# Designing a minibinder for a DUF3168 domain-containing protein

The surface covered by the binder is a group of β-strands and their neighboring loops on a DUF3168 domain-containing protein from Coriobacteriia. It mixes nonpolar patches with charged side chains and exposed backbone.

Target sequence: MPRAVQRLSLAVFLGCLIDAIEQGTGTKCYDSPENRASPLYSVELQNTQPENTKTMYIDAISVWVHCISEPVRPYSNAKVLGMIQRLEQALADGFELPEPFSLYRTTFDGVQTLKKDETDEGHAIVGVTFRVCYGLRVK

Starting binder, 94 residues: SFPDRALRNFNYTRREMRRVVRRFRALLADPRISEAEKARIRVALRFVSRRFRTRQAVAEIFIRNVRRRMRRGEFVSRQDRRRYRELRRRYFEQ

Predicted complex (target, then binder):
Amino acid sequence: MPRAVQRLSLAVFLGCLIDAIEQGTGTKCYDSPENRASPLYSVELQNTQPENTKTMYIDAISVWVHCISEPVRPYSNAKVLGMIQRLEQALADGFELPEPFSLYRTTFDGVQTLKKDETDEGHAIVGVTFRVCYGLRVK
Amino acid sequence: SFPDRALRNFNYTRREMRRVVRRFRALLADPRISEAEKARIRVALRFVSRRFRTRQAVAEIFIRNVRRRMRRGEFVSRQDRRRYRELRRRYFEQ
Repeated sequence: MPRAVQRLSLAVFLGCLIDAIEQGTGTKCYDSPENRASPLYSVELQNTQPENTKTMYIDAISVWVHCISEPVRPYSNAKVLGMIQRLEQALADGFELPEPFSLYRTTFDGVQTLKKDETDEGHAIVGVTFRVCYGLRVK
Repeated sequence: SFPDRALRNFNYTRREMRRVVRRFRALLADPRISEAEKARIRVALRFVSRRFRTRQAVAEIFIRNVRRRMRRGEFVSRQDRRRYRELRRRYFEQ
């Protein structure tokens, strides 16, 4: 019986994503927004689904990225909108995954919500789907 | 203390959250409270408010998805319909 193709660890993936966001934006990124100073990004895994092609085993990993801007008075969306733009720029060219895994495609699913909180922090949620190749399909 | 108790609650409704914010703001306006203590109160308010908004934002996305499925005539389970009503009541109704 051939061994099943090993999938990328979600913990490893999220660590790599966190690092990519921090390096590309210069803003701290966490796996939870709780008890952290703004500005910050926080990643939240939504689901995974197989999306194999003819030649590749592909996992589609859907993530919400929380963008929480520093409080400003008077309030403006400018800070959180800037965070969204920098996030998109940071992820546009992909990022490295450990061998043998590779990032096949990144899709920006868009801003899901954007609101101000009671302390005048902006809070946006941006959907991003990462398609990771975890092996080649052979004849 | 009130700030410590507030930080331990993860399940505020919108109505409860409004009440909690009012109480935090009253403390911050009280001239008898030291600036050192007010700094701690501001941090607590920020974290409690962010926790509520994070949960409310997630609920909003679920609510929008259920509404879209209903409009398109797509299947929505009995459990999902109950959750939809619960989240609306909890996070968006007065």

The binder's third helix makes most of the contact, running from the target's P33–R36 and E118–T119 loops to the strands bearing W64, T113 and I125. Its second helix also reaches target E118. All structures and binding changes here come from computational prediction, not from measurement. Each trial edits the baseline, meaning the best design so far.

## Trial 1: A57M

What happens when alanine 57, on the binder's third helix, becomes methionine?

A57M is predicted to boost binding greatly. The alanine only grazes target T113 and I125, whereas methionine settles against both and also reaches K115, H123 and A124. Its long, flexible side chain probably fills space that alanine leaves empty. The gain comes despite the loss of salt bridges from binder R46 to target E121 and from binder R51 to target E34. M57 joins the baseline.

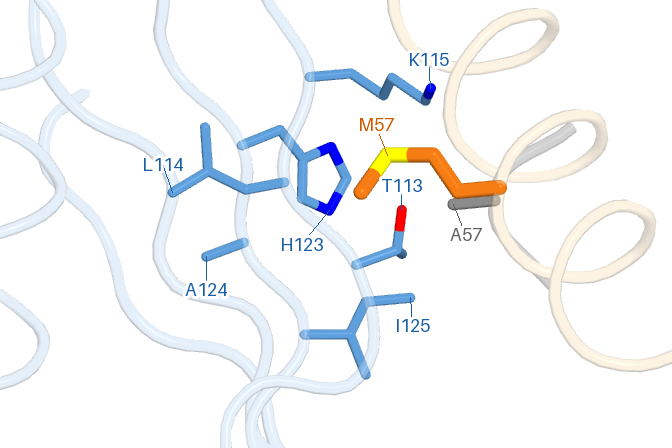
A57M beside target T113, K115, H123, A124 and I125, with the old side chain in gray, the new one in orange and target residues in blue. The close-ups each come from a single predicted structure, whose polar contacts are dashed; only those that persist from model to model count as bonds in the text.

## Trial 2: M57H

How does the design fare with histidine in place of the new methionine?

With M57H, predicted affinity is far lower. Histidine keeps target K115, H123 and I125 but loses T113 and A124, suggesting that a rigid, polar ring fits this patch less well. Elsewhere, binder R51 gains contact with target E34, but V21 loses its contact with target E118, R25 its hydrogen bond to that residue's backbone, and E60 its hydrogen bond to target T113. The baseline keeps M57.

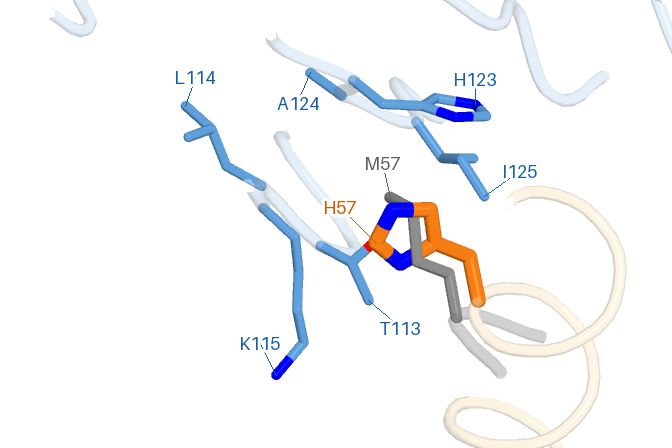
M57H with target T113, K115, H123, A124 and I125.

## Trial 3: R50E and I61L

What follows from pairing a charge reversal with a swap of isoleucine for leucine, both on the third helix?

R50E with I61L is expected to hurt binding severely, and the variant cannot be placed reliably. In the baseline, R50 hydrogen-bonds to the backbone of target P33 and R36, rests against P33 and I68, and forms a salt bridge with E121, which glutamate would probably repel. Binder I61 lies against target W64, Q112 and T113, where leucine's different branching could alter the fit. The two effects cannot be separated, and neither edit is kept.

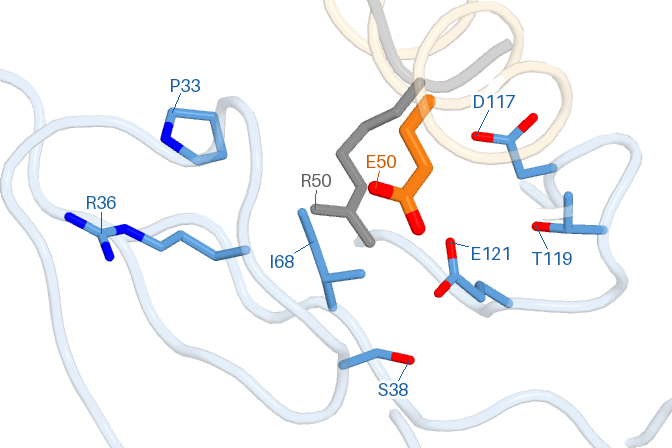
R50E near target P33, R36, I68 and E121, with the variant laid onto the baseline pose.

## Trial 4: R50W and R53Q

How does the binder respond when these arginines become tryptophan and glutamine?

Predicted affinity decreases sharply with R50W and R53Q, and no dependable binding pose emerges. Binder R53 normally lies along target D117 and pairs with E118, while R50 pairs with E121. Both replacements remove positive charge facing an acidic stretch, and tryptophan adds bulk. Either edit could be responsible, and the baseline stands.

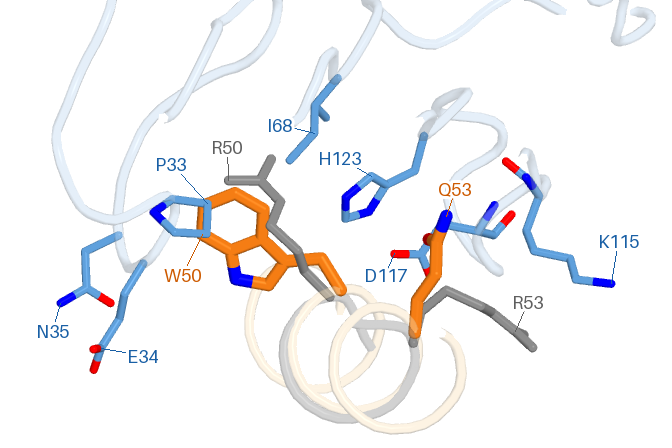
R50W and R53Q near target P33, I68, K115 and D117, with the variant laid onto the baseline pose.

## Trial 5: R50L

What does leucine at binder position 50 do on its own?

R50L is predicted to weaken binding greatly, leaving the binder's placement uncertain. Leucine could in principle offer nonpolar contact to target P33 and I68, but its side chain can neither donate hydrogen bonds to the loop backbone nor pair with E121. Those polar interactions appear to matter, so R50 stays.

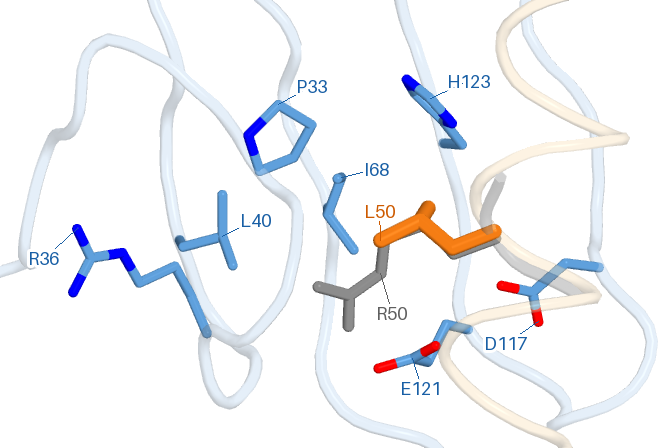
R50L with target P33, R36, I68 and E121.

## Trial 6: M57V

What is the effect of valine at binder position 57?

M57V is predicted to diminish binding severely, and the model finds no convincing arrangement for the complex. Valine is nonpolar, but it is short and branches close to the backbone. It probably cannot span the target patch from T113 to H123 as methionine does, and it also favors helices less. M57 remains.

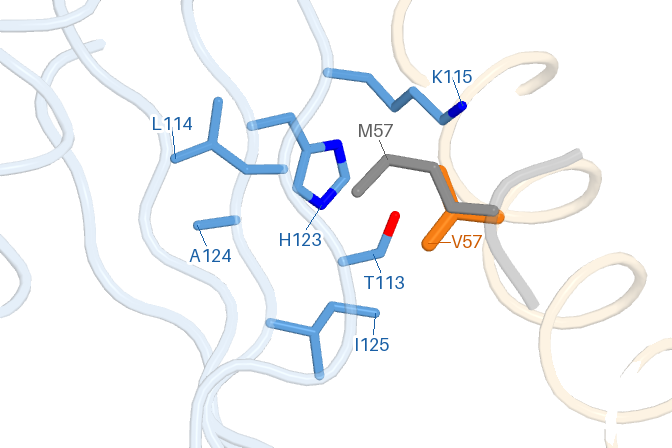
M57V with target T113, K115, H123, A124 and I125.

## Trial 7: R50A

What if the binder's arginine 50 is trimmed to alanine?

Predicted affinity is much lower for R50A, with no trustworthy pose. Alanine suits a helix and is too small to be a likely source of clashes. The drop therefore points to what is removed: arginine's reach to the backbone of target P33 and R36, to I68 and to E121. The edit is discarded.

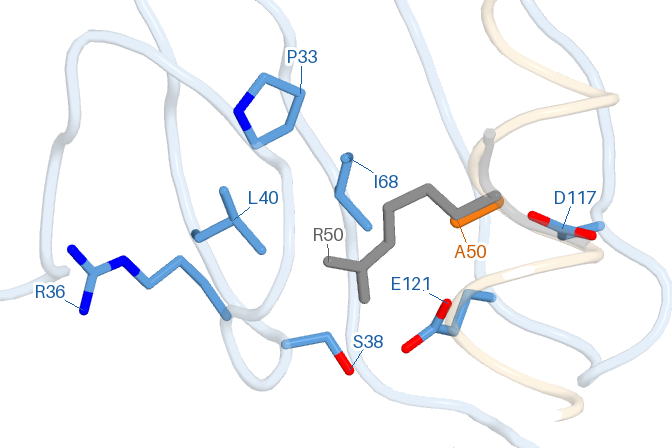
R50A near target P33, R36, I68 and E121, with the variant laid onto the baseline pose.

## Trial 8: R50E and R64Q

How does R50E fare alongside a glutamine farther down the third helix?

R50E with R64Q is expected to hurt binding greatly, and the binding position is unresolved. Binder R64 donates a hydrogen bond to the backbone of target Q112, which the shorter glutamine might not reach. Glutamate at 50 again puts negative charge where arginine meets target E121. Given the earlier losses at 50, that edit may suffice, but neither is isolated here. Both arginines stay.

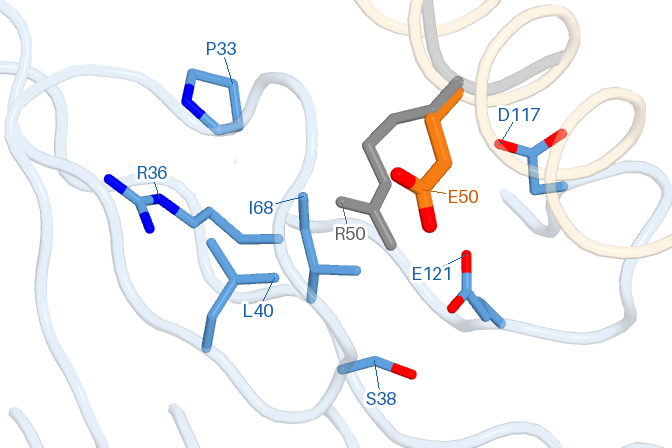
R50E near target P33, R36, D117 and E121, with the variant laid onto the baseline pose.

## Trial 9: R50Q

What comes of a neutral, polar glutamine at binder position 50?

With R50Q, predicted affinity decreases steeply, and the complex cannot be modelled with confidence. Glutamine can donate hydrogen bonds, but it is shorter than arginine and uncharged. Bridging the target's P33–R36 loop and E121 seems to take more than polarity. The baseline is unchanged.

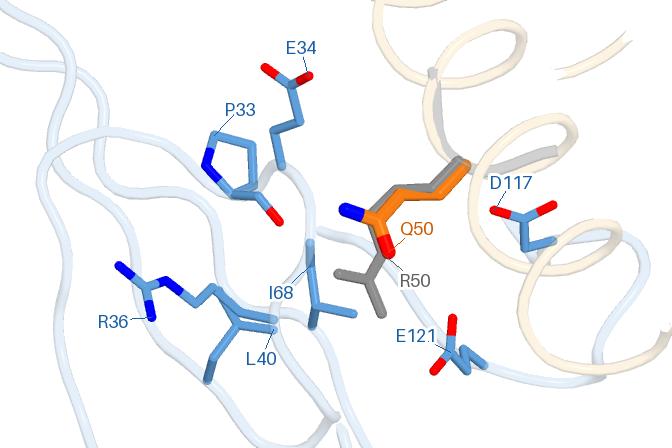
R50Q with target P33, R36, I68 and E121, with the variant laid onto the baseline pose.

## Trial 10: R50W

What does tryptophan at binder position 50 do while R53 is left in place?

R50W alone is predicted to weaken binding greatly, again without a reliable pose. The large drop in trial 4 thus does not require R53Q. Tryptophan offers a broad surface and a hydrogen-bond donor, but probably lacks the flexibility and charge to serve both the target's loop backbone and E121. R50 is retained.

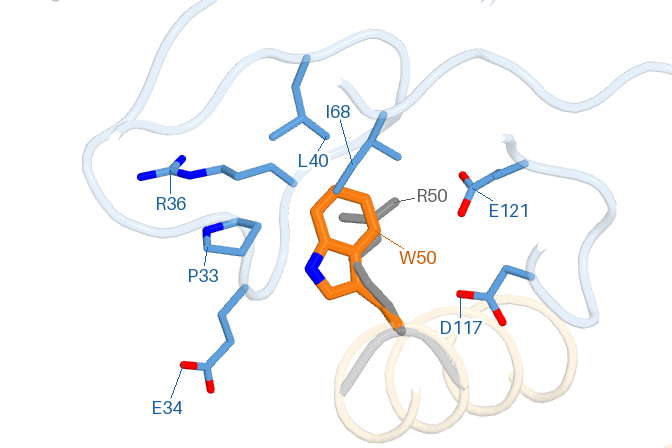
R50W near target P33, R36, I68 and E121, with the variant laid onto the baseline pose.

## Trial 11: F47S

What happens when phenylalanine 47, on the third helix, becomes serine?

F47S leaves predicted affinity about the same. The phenylalanine ring leans on target N35, whereas serine forms a hydrogen bond with it. Binder R51 also gains contact and a salt bridge with target E34. These polar interactions may offset the lost ring, suggesting that this loop accepts quite different partners at 47. With no clear gain, the baseline keeps F47.

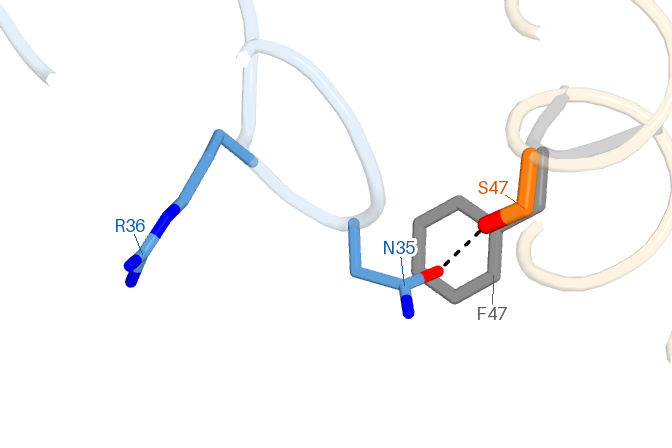
F47S beside target N35 and R36.

## Trial 12: S49A and V58R

How do an alanine and an arginine, introduced together on the third helix, affect the design?

S49A with V58R is predicted to strengthen binding greatly. Arginine preserves valine's contact with target W64 and adds a salt bridge to E44, a job suited to its long stem and charged tip. Position 49 only brushes target D117 and E118 before and after, though alanine may steady the helix. Binder R51 also gains contact with target E34, and R53 a hydrogen bond to the backbone of target K116.

The new salt bridge is a plausible contributor, but neither edit is tested alone. Both enter the baseline, alongside M57.

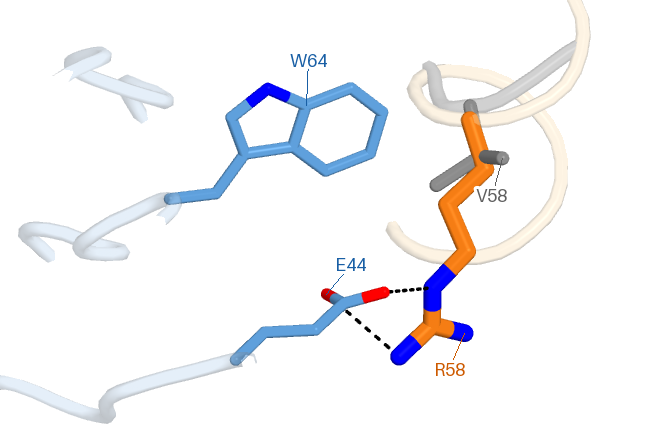
V58R beside target E44 and W64.

## Trial 13: M57H

How does histidine at 57 behave now that the binder carries A49 and R58?

M57H again makes predicted affinity far lower, and this time the pose is uncertain too. In the baseline, methionine still spans target T113, K115, H123, A124 and I125. The neighboring R58 apparently cannot make up for disturbing that fit, so M57 stays.

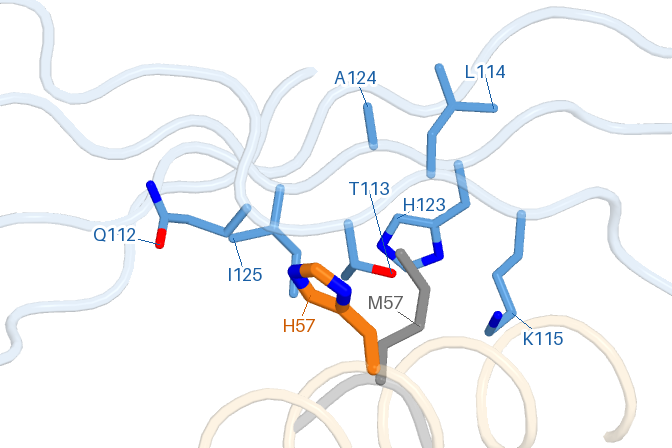
M57H near target T113, K115, H123, A124 and I125, with the variant laid onto the baseline pose.

## Trial 14: L45F

What is the result of enlarging leucine 45, on the third helix, to phenylalanine?

L45F is predicted to diminish binding sharply, and no credible pose is found. Leucine makes only glancing contact with target T119, so the contacts do not explain such a large effect. The ring might crowd that loop or disturb the binder's own helices. The baseline keeps L45.

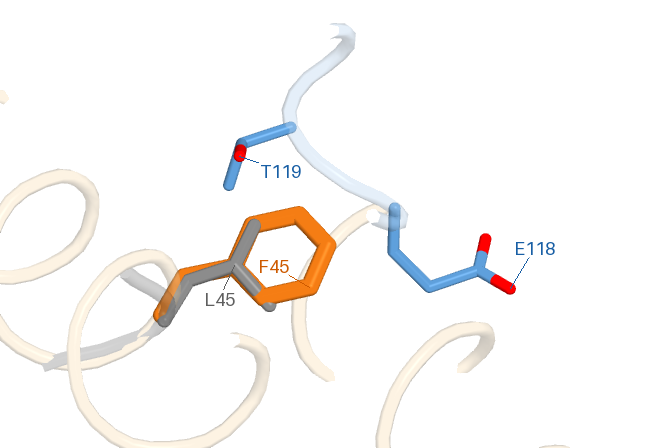
L45F near target E118 and T119, with the variant laid onto the baseline pose.

## Trial 15: R50D

What does aspartate do at binder position 50?

Predicted affinity decreases greatly with R50D. The binder adopts a different pose, in which D50 merely skims target Y104. Arginine's contacts with target P33, R36, I68 and E121 are gone, as is the hydrogen bond from its backbone to D117. A short, acidic side chain probably suits this acidic neighborhood poorly, and like every other replacement tried, it lacks arginine's combination of reach and positive charge. R50 stays.

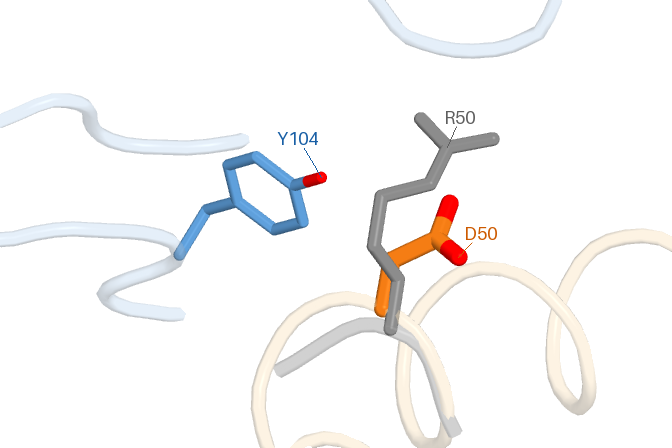
R50D and target Y104, with the old binder laid onto the new pose.

## Trial 16: R25K and M57L

What follows from two conservative swaps, one on the second helix and one on the third?

R25K with M57L is expected to hurt binding, though less than the preceding edit. Binder R25 forms a salt bridge with target E118 and a hydrogen bond to its backbone, while lysine scarcely reaches it. Leucine at 57 keeps target T113, K115, H123 and I125 but misses A124. Binder R46 gains contact with target E121, and R50 loses its packing against P33. Either swap could contribute, and neither is carried forward.

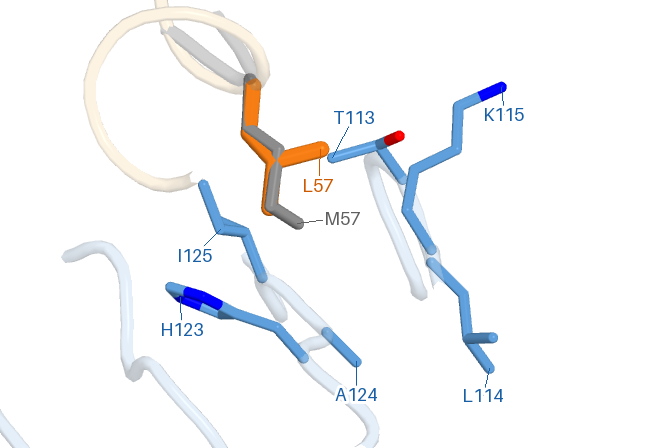
M57L with target T113, K115, H123, A124 and I125.

## Trial 17: R46E

What happens when the charge at position 46, on the third helix, is reversed?

R46E is predicted to weaken binding severely, leaving no well-defined pose. In the baseline, R46 simply rests against target A37, which hardly explains the loss. It does pair with target E121 in the starting design, however, so a glutamate here may be repelled by that nearby acid. The baseline retains R46.

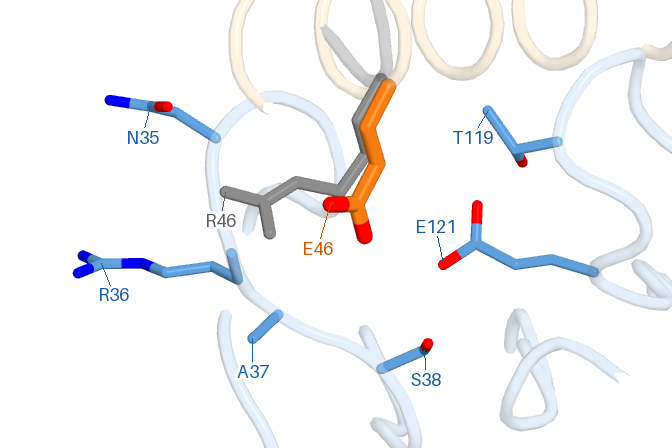
R46E near target R36, A37, T119 and E121, with the variant laid onto the baseline pose.

## The resulting design

The best design is the one from trial 12, carrying S49A, A57M and V58R. Its predicted affinity is far higher than that of the starting binder, and its interface is modelled with confidence.

Final sequence: SFPDRALRNFNYTRREMRRVVRRFRALLADPRISEAEKARIRVALRFVARRFRTRQMRAEIFIRNVRRRMRRGEFVSRQDRRRYRELRRRYFEQ

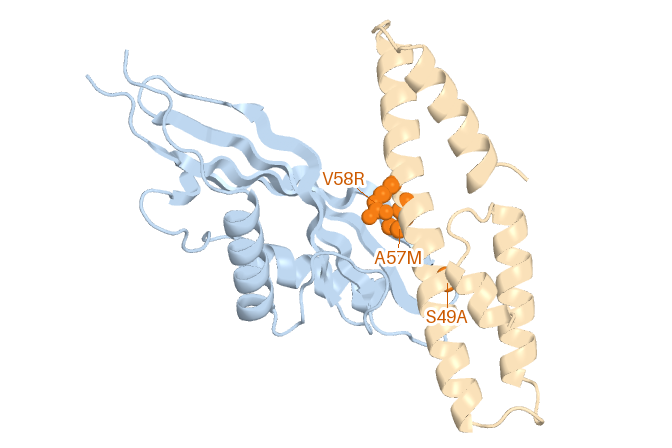
The final complex, with the target in pale blue, the binder in pale orange and side chains that differ from the start as orange spheres.

## What this target wants from a binder

The predictions favor arginine at binder position 50, linking the target's P33–R36 loop to I68 and E121. At 57 they favor methionine, whose long, unbranched side chain covers the patch around target T113, H123 and I125. Arginine at 58, reaching across target W64 to E44, is favored together with alanine at 49.

Binder R25 and R53 engage target E118, while E60, I61 and R64 hold the Q112–K115 strand, although their individual contributions remain untested. Position 47 accepts either phenylalanine or serine.

The predictions argue against neutral or acidic residues at 50, short side chains or histidine at 57, glutamate at 46 and phenylalanine at 45. Overall, they favor long, positively charged side chains facing the target's acids and exposed backbone, around a closely fitted nonpolar center.